Variants of an antibody Fv against a helix-turn-helix regulator

The binder covers a patch of helix and loop on a helix-turn-helix transcriptional regulator from Pseudomonadota. The surface mixes tyrosine rings and small hydrophobic side chains with polar and charged groups.

Target sequence: MEIREVLALNLRNCRQAQELSQEELAHRAEIDRTYISSLERCVYAASIDVLDRLAHVLGVEAADLLRRPDPGAEPAPTSET

Starting Fv: VH: QVQLQESGPGLVKPSETLSLTCTVSGFTVSRYFWHWVRQAPGKGLEWLGVIVFGGVTHYNTPFTSRLTISVDTSKNQFSLKLSSVTAADTAVYYCARQSGDGLGHWGQGTLVTVSS VL: EIVLTQSPDFQSVTPKEKVTITCRASQSVSKFLHWYQQKPDQSPKLLIKHASELESGIPSRFSGSGSGTDFTLTINSLEAEDAATYYCQQSNKLPFTFGQGTKLEIK

This is the structural model for those sequences.
């Protein structure tokens, strides 16, 4: 799995676990909604600064958004819901 | 409210570098996605590349070795440099801001002619 | 790279007629297909984004439909000022691409 696909998966899972729309995440991160959509569709790459900002809003570490999934593992609920 | 204005030389010699600047008013250049698109005379639109939030760039495949898109936040501008130009690079060059997923704001365009 | 093919390349039309322009993608672009109008010596102007979302300030006689690979731009009652070249553009996959254009002229 390519790293942009890893980010897209983790970002979507974290966002959905907190019941946030792309628009609401974008609002909290002060980022254009289109950027969230583009990251989750693997269209644009993220800078490290954008990655860190998204992690902060989601209550995780930037490294968590880059963590490769275990084969067959299901996402755990976030502790911040 | 958002206004984009291209500026730069209208004539460039073959093998030299084409350099254009887009001056942005109404919005902070560092917060949005900024595109360059060109149109050869009598032809269709060709997407060149984008610079996104955080300074990441993506270029259309034929231009990856010759194209640089950059931002100057102090002047609220973004720029295009296209090296090693030929007559095939003669076109009207547009700067544009992305709005949603479409290109919602366009400059007026500037013709660049590549000729000796 | 995703190729967008428009039909027709050219159409001569009478005012008040309904005009339909199609755009076909070589692979799915989902809803990430946008329509632009370009009048002679002018910049392109965004008409429709996300296949069917009318841009602010665009007359309601313009509409868009489709998803996946087949998309349509419709002008329900053509006005003389609608004489222009129309382009579709996809933003689903890099590099972004435009269709070849459809030129509308008034008879």
């Amino acid at each position: 799995m390519e790293i942009r696909e890893v980010l897209a998966l983790n970002l979507r899972n974290c966002r959905q676990a907190q019941e946030l729309s792309q628009e609401e995440l974008a609002h909290r991160a002060e980022i254009d909604r289109t950027y969230i959509s583009s990251l989750e569709r693997c269209v644009y790459a993220a800078s490290i600064d954008v990655l860190d900002r998204l992690a902060h809003v989601l209550g995780v570490e930037a490294a968590d958004l880059l963590r490769r999934p275990d084969p067959g593992a299901e996402p755990a609920p976030t502790s911040e819901t | 409210q958002v206004q984009l204005q291209e500026s730069g030389p209208g004539l460039v010699k073959p093998s030299e570098t084409l350099s254009l600047t887009c001056t942005v008013s109404g919005f902070t250049v560092s917060r949005y996605f900024w595109h360059w698109v060109r149109q050869a005379p009598g032809k269709g639109l060709e997407w060149l590349g984008v610079i996104v939030f955080g300074g990441v760039t993506h270029y259309n495949t034929p231009f990856t070795s010759r194209l640089t898109i950059s931002v100057d936040t102090s002047k609220n501008q973004f720029s295009l440099k296209l090296s090693s130009v030929t007559a095939a690079d003669t076109a009207v060059y547009y700067c544009a801001r992305q709005s949603g997923d479409g290109l919602g704001h366009w400059g007026q365009g500037t013709l660049v002619t590549v000729s000796s | 790279e995703i190729v967008l093919t428009q039909s027709p390349d050219f159409q001569s039309v009478t005012p008040k007629e309904k005009v339909t322009i199609t755009c076909r993608a070589s692979q799915s672009v989902s809803k990430f297909l946008h329509w632009y109008q370009q009048k002679p010596d002018q910049s392109p102007k965004l008409l429709i984004k996300h296949a069917s979302e009318l841009e602010s300030g665009i007359p309601s006689r313009f509409s868009g439909s489709g998803s996946g690979t087949d998309f349509t731009l419709t002008i329900n009652s053509l006005e003389a000022e609608d004489a222009a070249t129309y382009y579709c553009q996809q933003s689903n996959k890099l590099p972004f691409t435009f269709g070849q254009g459809t030129k509308l002229e008034i008879k």

All structures and binding effects described here are computed, and none is measured. Numbering runs sequentially along each chain. Binder residues are marked heavy or light, and all others belong to the target. Each round is compared with the working design, the best variant up to that point.

Round 1. Given heavy G54T, the variant is expected to roughly equal the starting design in binding the target. The glycine, in CDR-H2, only grazes target S47, while threonine rests against both S47 and Y35. Heavy F33 picks up target D32, but neighbouring heavy F53 loses its packing on target I31, V50 and R53. The gains and losses may cancel, and the starting design remains the working design.

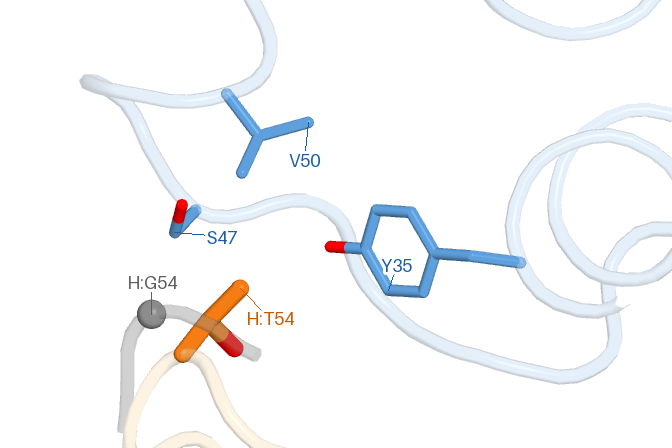
Heavy G54T, with the old side chain in gray, the new one in orange and target Y35, S47 and V50 in blue. Only one of the repeated predictions is pictured each time, with dashes for its possible hydrogen bonds; the text goes by what most predictions agree on, which may be fewer bonds.

Round 2. The interaction made by the heavy G100F + light F96A variant is predicted to lose strength against the working design. Heavy G100, in CDR-H3, hydrogen bonds through its backbone to target T34, and light F96, in CDR-L3, covers target V43 and Y44. The variant cannot be placed reliably, so its contacts are unknown. A ring may crowd the close backbone approach, or alanine may leave a hydrophobic gap. Neither change is kept.

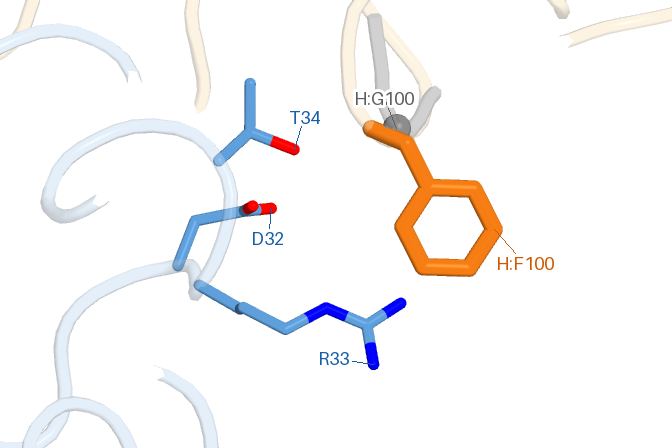
Heavy G100F beside target D32, R33 and T34, with the variant laid onto the earlier design's pose.

Round 3. The light S91Y variant is predicted to bind the target less avidly than the working design. This CDR-L3 serine hydrogen bonds to target R41 through its backbone. Tyrosine has the same backbone groups, but its rigid ring may be hard to fit while keeping them in place. With no dependable pose for the variant, that remains a guess. Serine stays.

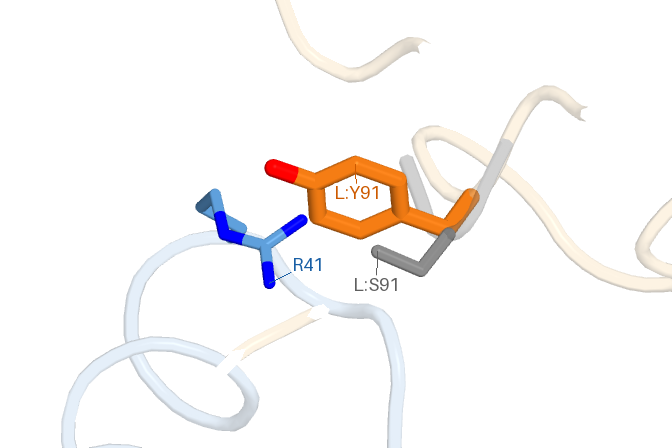
Light S91Y and target R41.

Round 4. If the binder is changed by heavy Y32S + light F32Y, it is expected to bind the target more strongly. In CDR-H1, heavy Y32 only brushes target D32, and the serine replacing it has no lasting contact, though adjacent heavy F33 now reaches that aspartate. In CDR-L1, light Y32 keeps a ring against target R41 and adds a hydrogen bond to it. Either the added polar group or the reduced bulk could help, and this round does not separate them. Both changes enter the working design.

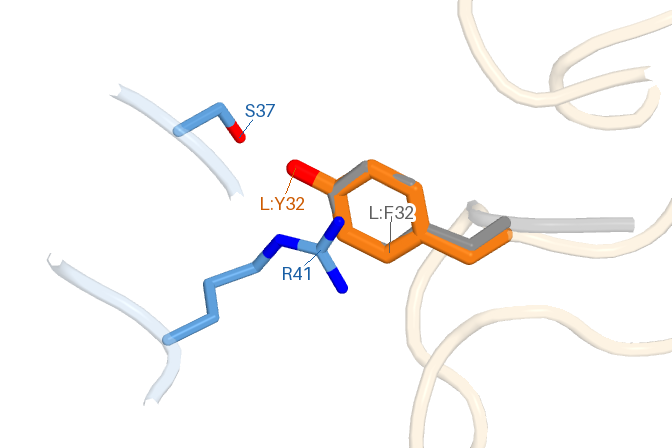
Light F32Y with target S37 and R41.

Round 5. The heavy V50W + heavy F53W variant is computed to bind the target far worse. Both positions lie in CDR-H2. Heavy V50 sits against target Y44, while heavy F53 touches target Y35 and V50 and makes a backbone hydrogen bond to Y35. No trustworthy pose emerges for the variant. Tryptophan is plausibly too large at one or both of these already packed sites, and the pair is dropped.

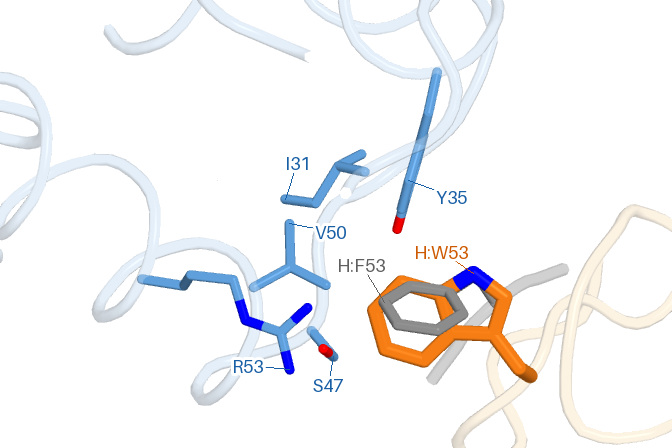
Heavy F53W among target I31, Y35, S47, V50 and R53, with the variant laid onto the earlier design's pose.

Round 6. Given heavy V50L + heavy G100H, the variant is expected to fall far short of the working design. The changes enlarge the valine that meets target Y44 and the glycine whose backbone bonds to target T34, and the resulting binding mode is uncertain. Each position has now been enlarged in two poorer variants, which suggests limited room, although neither has been changed alone. The working design stands.

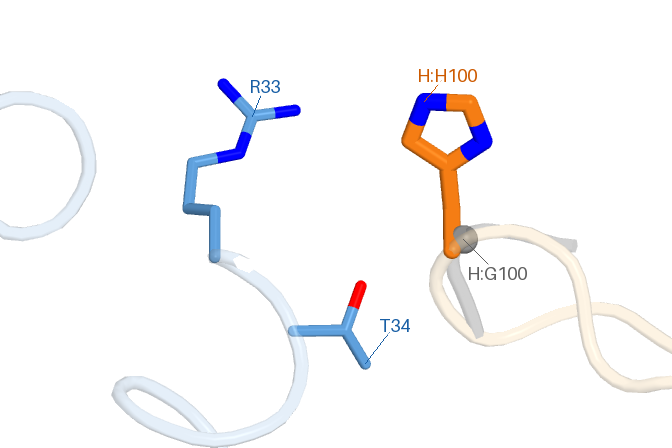
Heavy G100H near target R33 and T34, with the variant laid onto the earlier design's pose.

Round 7. The modelled interaction of the heavy F53P variant gains strength over the working design. Proline retains both the packing and the backbone hydrogen bond with target Y35. It gives up the phenylalanine's contact with target V50, and heavy V56 comes away from target A45. The contacts alone do not explain the gain. Proline restricts backbone motion and may hold CDR-H2 in a shape that suits the site. The change is carried forward.

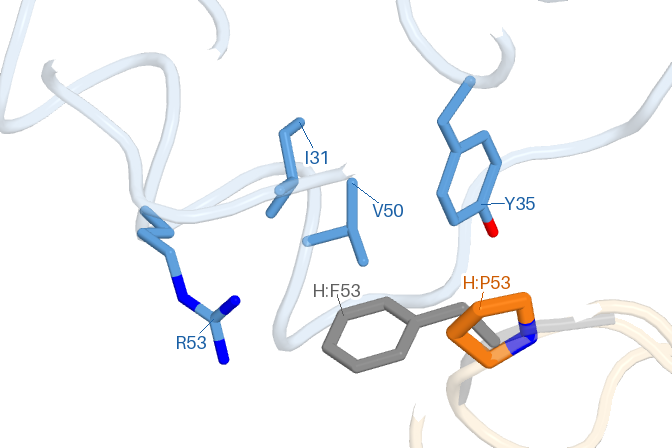
Heavy F53P with target I31, Y35, V50 and R53.

Round 8. The heavy F33V variant is predicted to bind the target far more avidly than the working design. Phenylalanine at this CDR-H1 position lies against target D32, Y35 and Y44. Valine keeps both tyrosines and meets T34 in place of D32. The preceding residues also engage: heavy R31 packs against target E30 and forms a backbone-to-backbone hydrogen bond with target D32, and heavy S32 hydrogen bonds to the same aspartate.

The smaller side chain probably lets the loop settle closer to the target, which appears to outweigh the loss of the backbone hydrogen bond between heavy P53 and target Y35. Heavy F33V joins the working design.

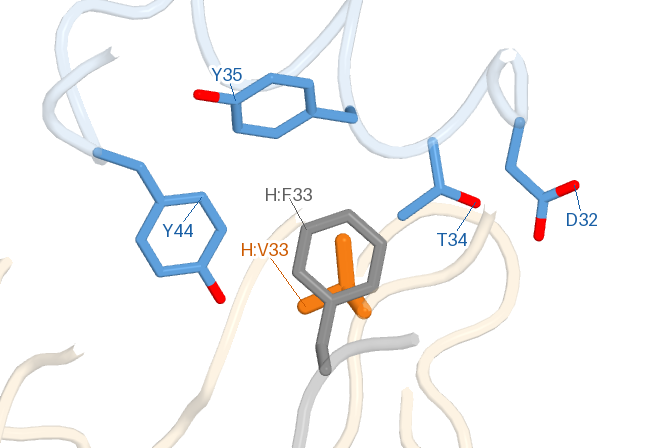
Heavy F33V with target D32, T34, Y35 and Y44.

Round 9. If the binder is changed by light S91L, it is expected to bind about as strongly as before. Leucine preserves the backbone hydrogen bond to target R41, while packing lapses between heavy Q98 and target Y44 and between light L94 and target V43. Together with round 3, this suggests that the position works through its backbone and accepts some extra bulk, though tyrosine suits it poorly. The working design keeps serine.

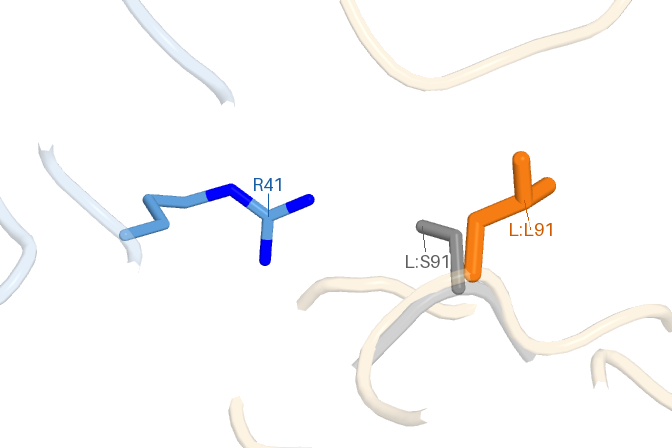
Light S91L and target R41.

Round 10. The heavy F27Y + light L94F variant is computed to bind the target worse. Heavy F27, in CDR-H1, hardly reaches target D32, whereas tyrosine packs against it and adds a hydrogen bond. In CDR-L3, light F94 covers target V43 and Y44 just as leucine does. These contacts do not account for the decline. The stiffer ring at light 94 may fit less well, or the new hydrogen bond may not repay the cost of stripping water from the aspartate. Both changes are set aside.

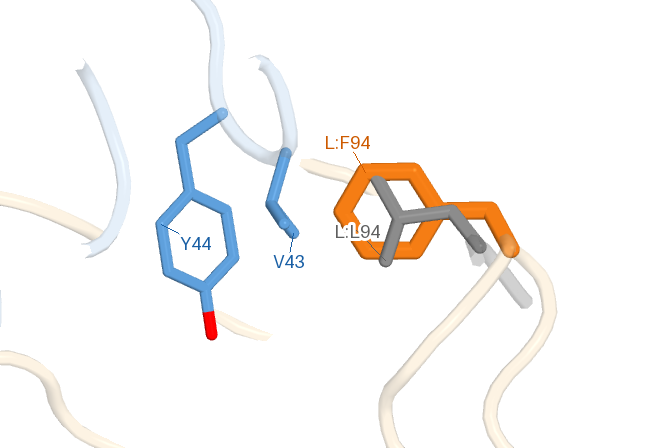
Light L94F with target V43 and Y44.

Round 11. The interaction made by the heavy R97K + light F96K variant is predicted to weaken relative to the working design. In CDR-H3, lysine maintains the arginine's salt bridge to target D32. Light K96 still lies along target Y44 and hydrogen bonds to it, but lacks the phenylalanine's contact with V43. Elsewhere, heavy S32 gains packing on target D32 and heavy P53 loses target I31. Putting a charge on a hydrophobic patch is a plausible cost, although the arginine change may also contribute. Neither is kept.

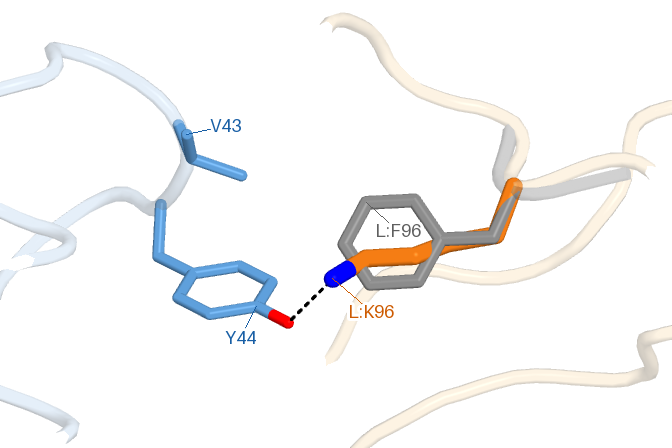
Light F96K with target V43 and Y44.

Round 12. Given heavy D101Q + light L94P, the variant is expected to fall far below the working design in binding. Heavy D101, in CDR-H3, forms a salt bridge with target R41 that neutral glutamine cannot make. The pose shifts, leaving the glutamine in only faint contact with target L9, N13 and Q16. Light P94 has no steady contact where leucine covers V43 and Y44, and heavy H58 loses its packing on target A45. Removing a charge pair and a hydrophobic contact together probably unseats the binder, and the variant is dropped.

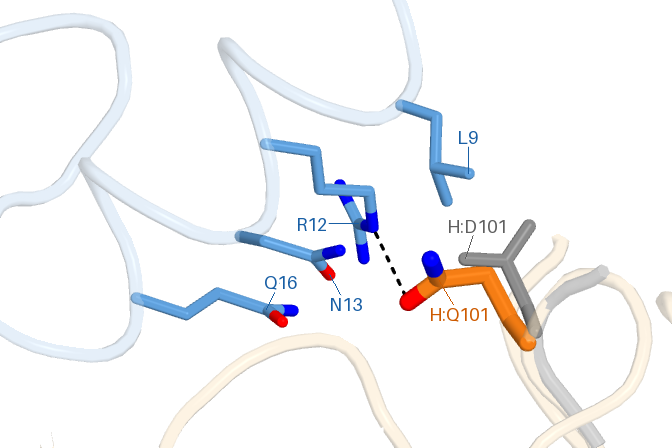
Heavy D101Q near target L9, R12, N13 and Q16, with the old binder laid onto the new pose.

Round 13. The heavy V52M variant is predicted to bind less avidly than the working design. At this CDR-H2 position, methionine touches target Y35 and Y44 just as valine does. The losses lie nearby, where heavy V33 no longer packs against target T34, heavy V56 against A45, or heavy H58 against Y44. The longer side chain may prop its neighbours away from the surface, so valine stays.

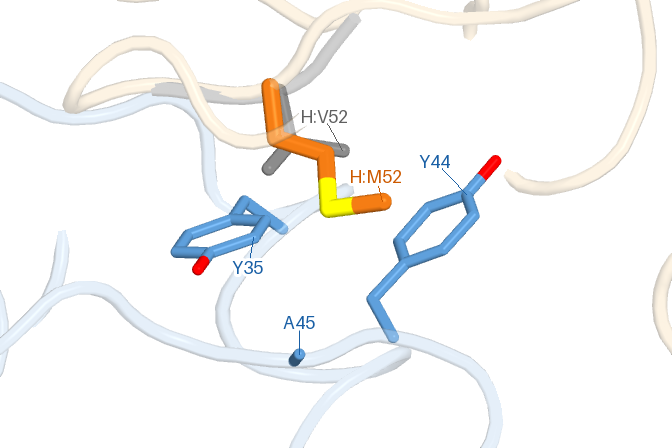
Heavy V52M with target Y35, Y44 and A45.

Round 14. If the binder is changed by heavy Q98L, it is expected to bind less strongly. This CDR-H3 glutamine rests against target T34 and Y44 and hydrogen bonds to Y44. Leucine reproduces the packing but has no amide to make the bond, and heavy V33 also loses touch with T34. The position seems to need a polar partner for the tyrosine as well as a suitable shape. Glutamine is retained.

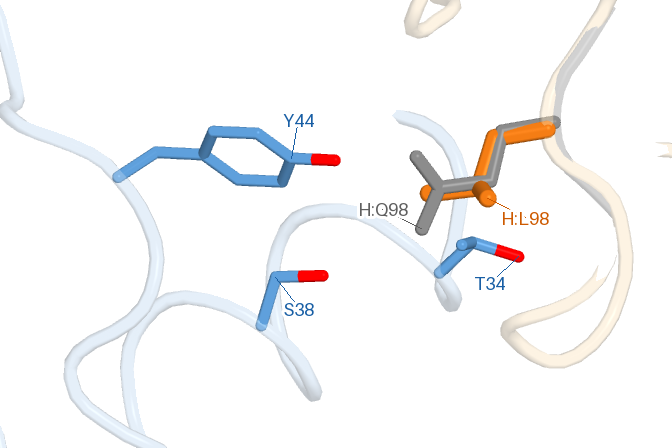
Heavy Q98L with target T34, S38 and Y44.

Round 15. The light K31N variant is computed to bind the target about as well as the working design. Neither lysine nor asparagine at this CDR-L1 position makes a persistent contact with the target, which probably explains why removing the charge matters so little. The change is not taken up.

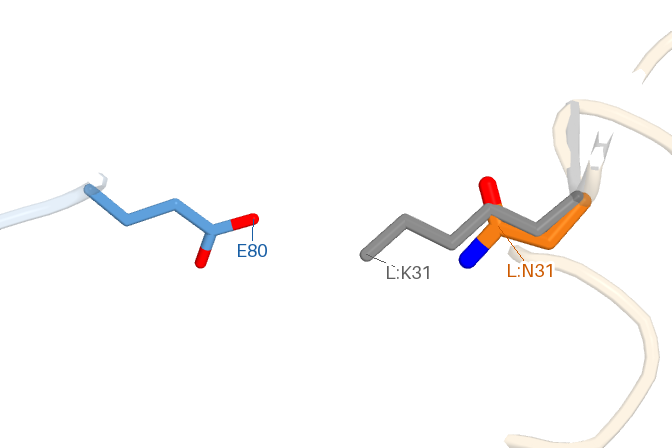
Light K31N and target E80.

The best design overall is the one reached in round 8. It carries heavy Y32S + heavy F33V + heavy F53P + light F32Y and is predicted to bind far better than the start, with a confidently modelled interface.

Final Fv: VH: QVQLQESGPGLVKPSETLSLTCTVSGFTVSRSVWHWVRQAPGKGLEWLGVIVPGGVTHYNTPFTSRLTISVDTSKNQFSLKLSSVTAADTAVYYCARQSGDGLGHWGQGTLVTVSS VL: EIVLTQSPDFQSVTPKEKVTITCRASQSVSKYLHWYQQKPDQSPKLLIKHASELESGIPSRFSGSGSGTDFTLTINSLEAEDAATYYCQQSNKLPFTFGQGTKLEIK

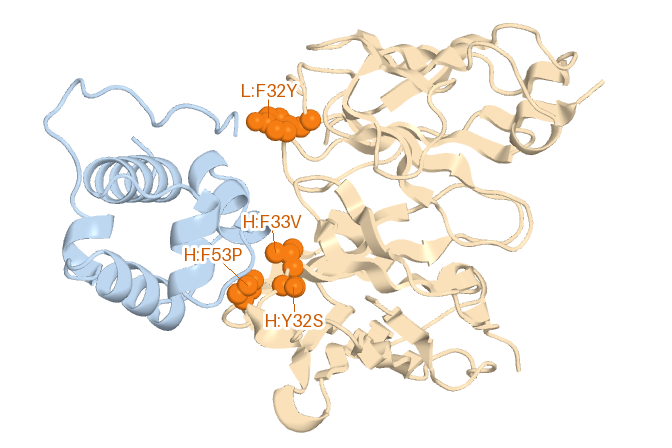
The whole final complex, with the target in pale blue, the binder in pale orange and the side chains that differ from the start as orange spheres.

The predictions favor compact side chains around target Y35 and Y44: valines at heavy 33, 50 and 52 and proline at heavy 53. Single changes support this at heavy 33, 52 and 53, while the evidence at heavy 50 comes only from pairs. Light L94 and light F96 supply hydrophobic cover for target V43 and Y44. Heavy V56 and heavy H58 extend the interface over target A45, with the histidine bonding to its backbone.

Around that core, the predictions favor matched polar partners. Target D32 takes a salt bridge from heavy R97 and hydrogen bonds from heavy S32 and the backbone of heavy R31. Target R41 takes an acid at heavy 101, a ring at light 32 and the backbone of light 91. The hydrogen bond that light Y32 makes in round 4 is absent from the final model. Target Y44 is better served by glutamine than leucine at heavy 98, and glycine at heavy 100 brings its backbone up to T34.

Heavy G54T, light S91L and light K31N make little predicted difference. The predictions argue against extra bulk at heavy 33, 52 and 53, tyrosine at light 91 and loss of the amide at heavy 98. With less certainty, because the changes come in pairs, they also argue against enlarging heavy 50 or 100, neutralizing heavy 101, and replacing the leucine and phenylalanine at light 94 and 96.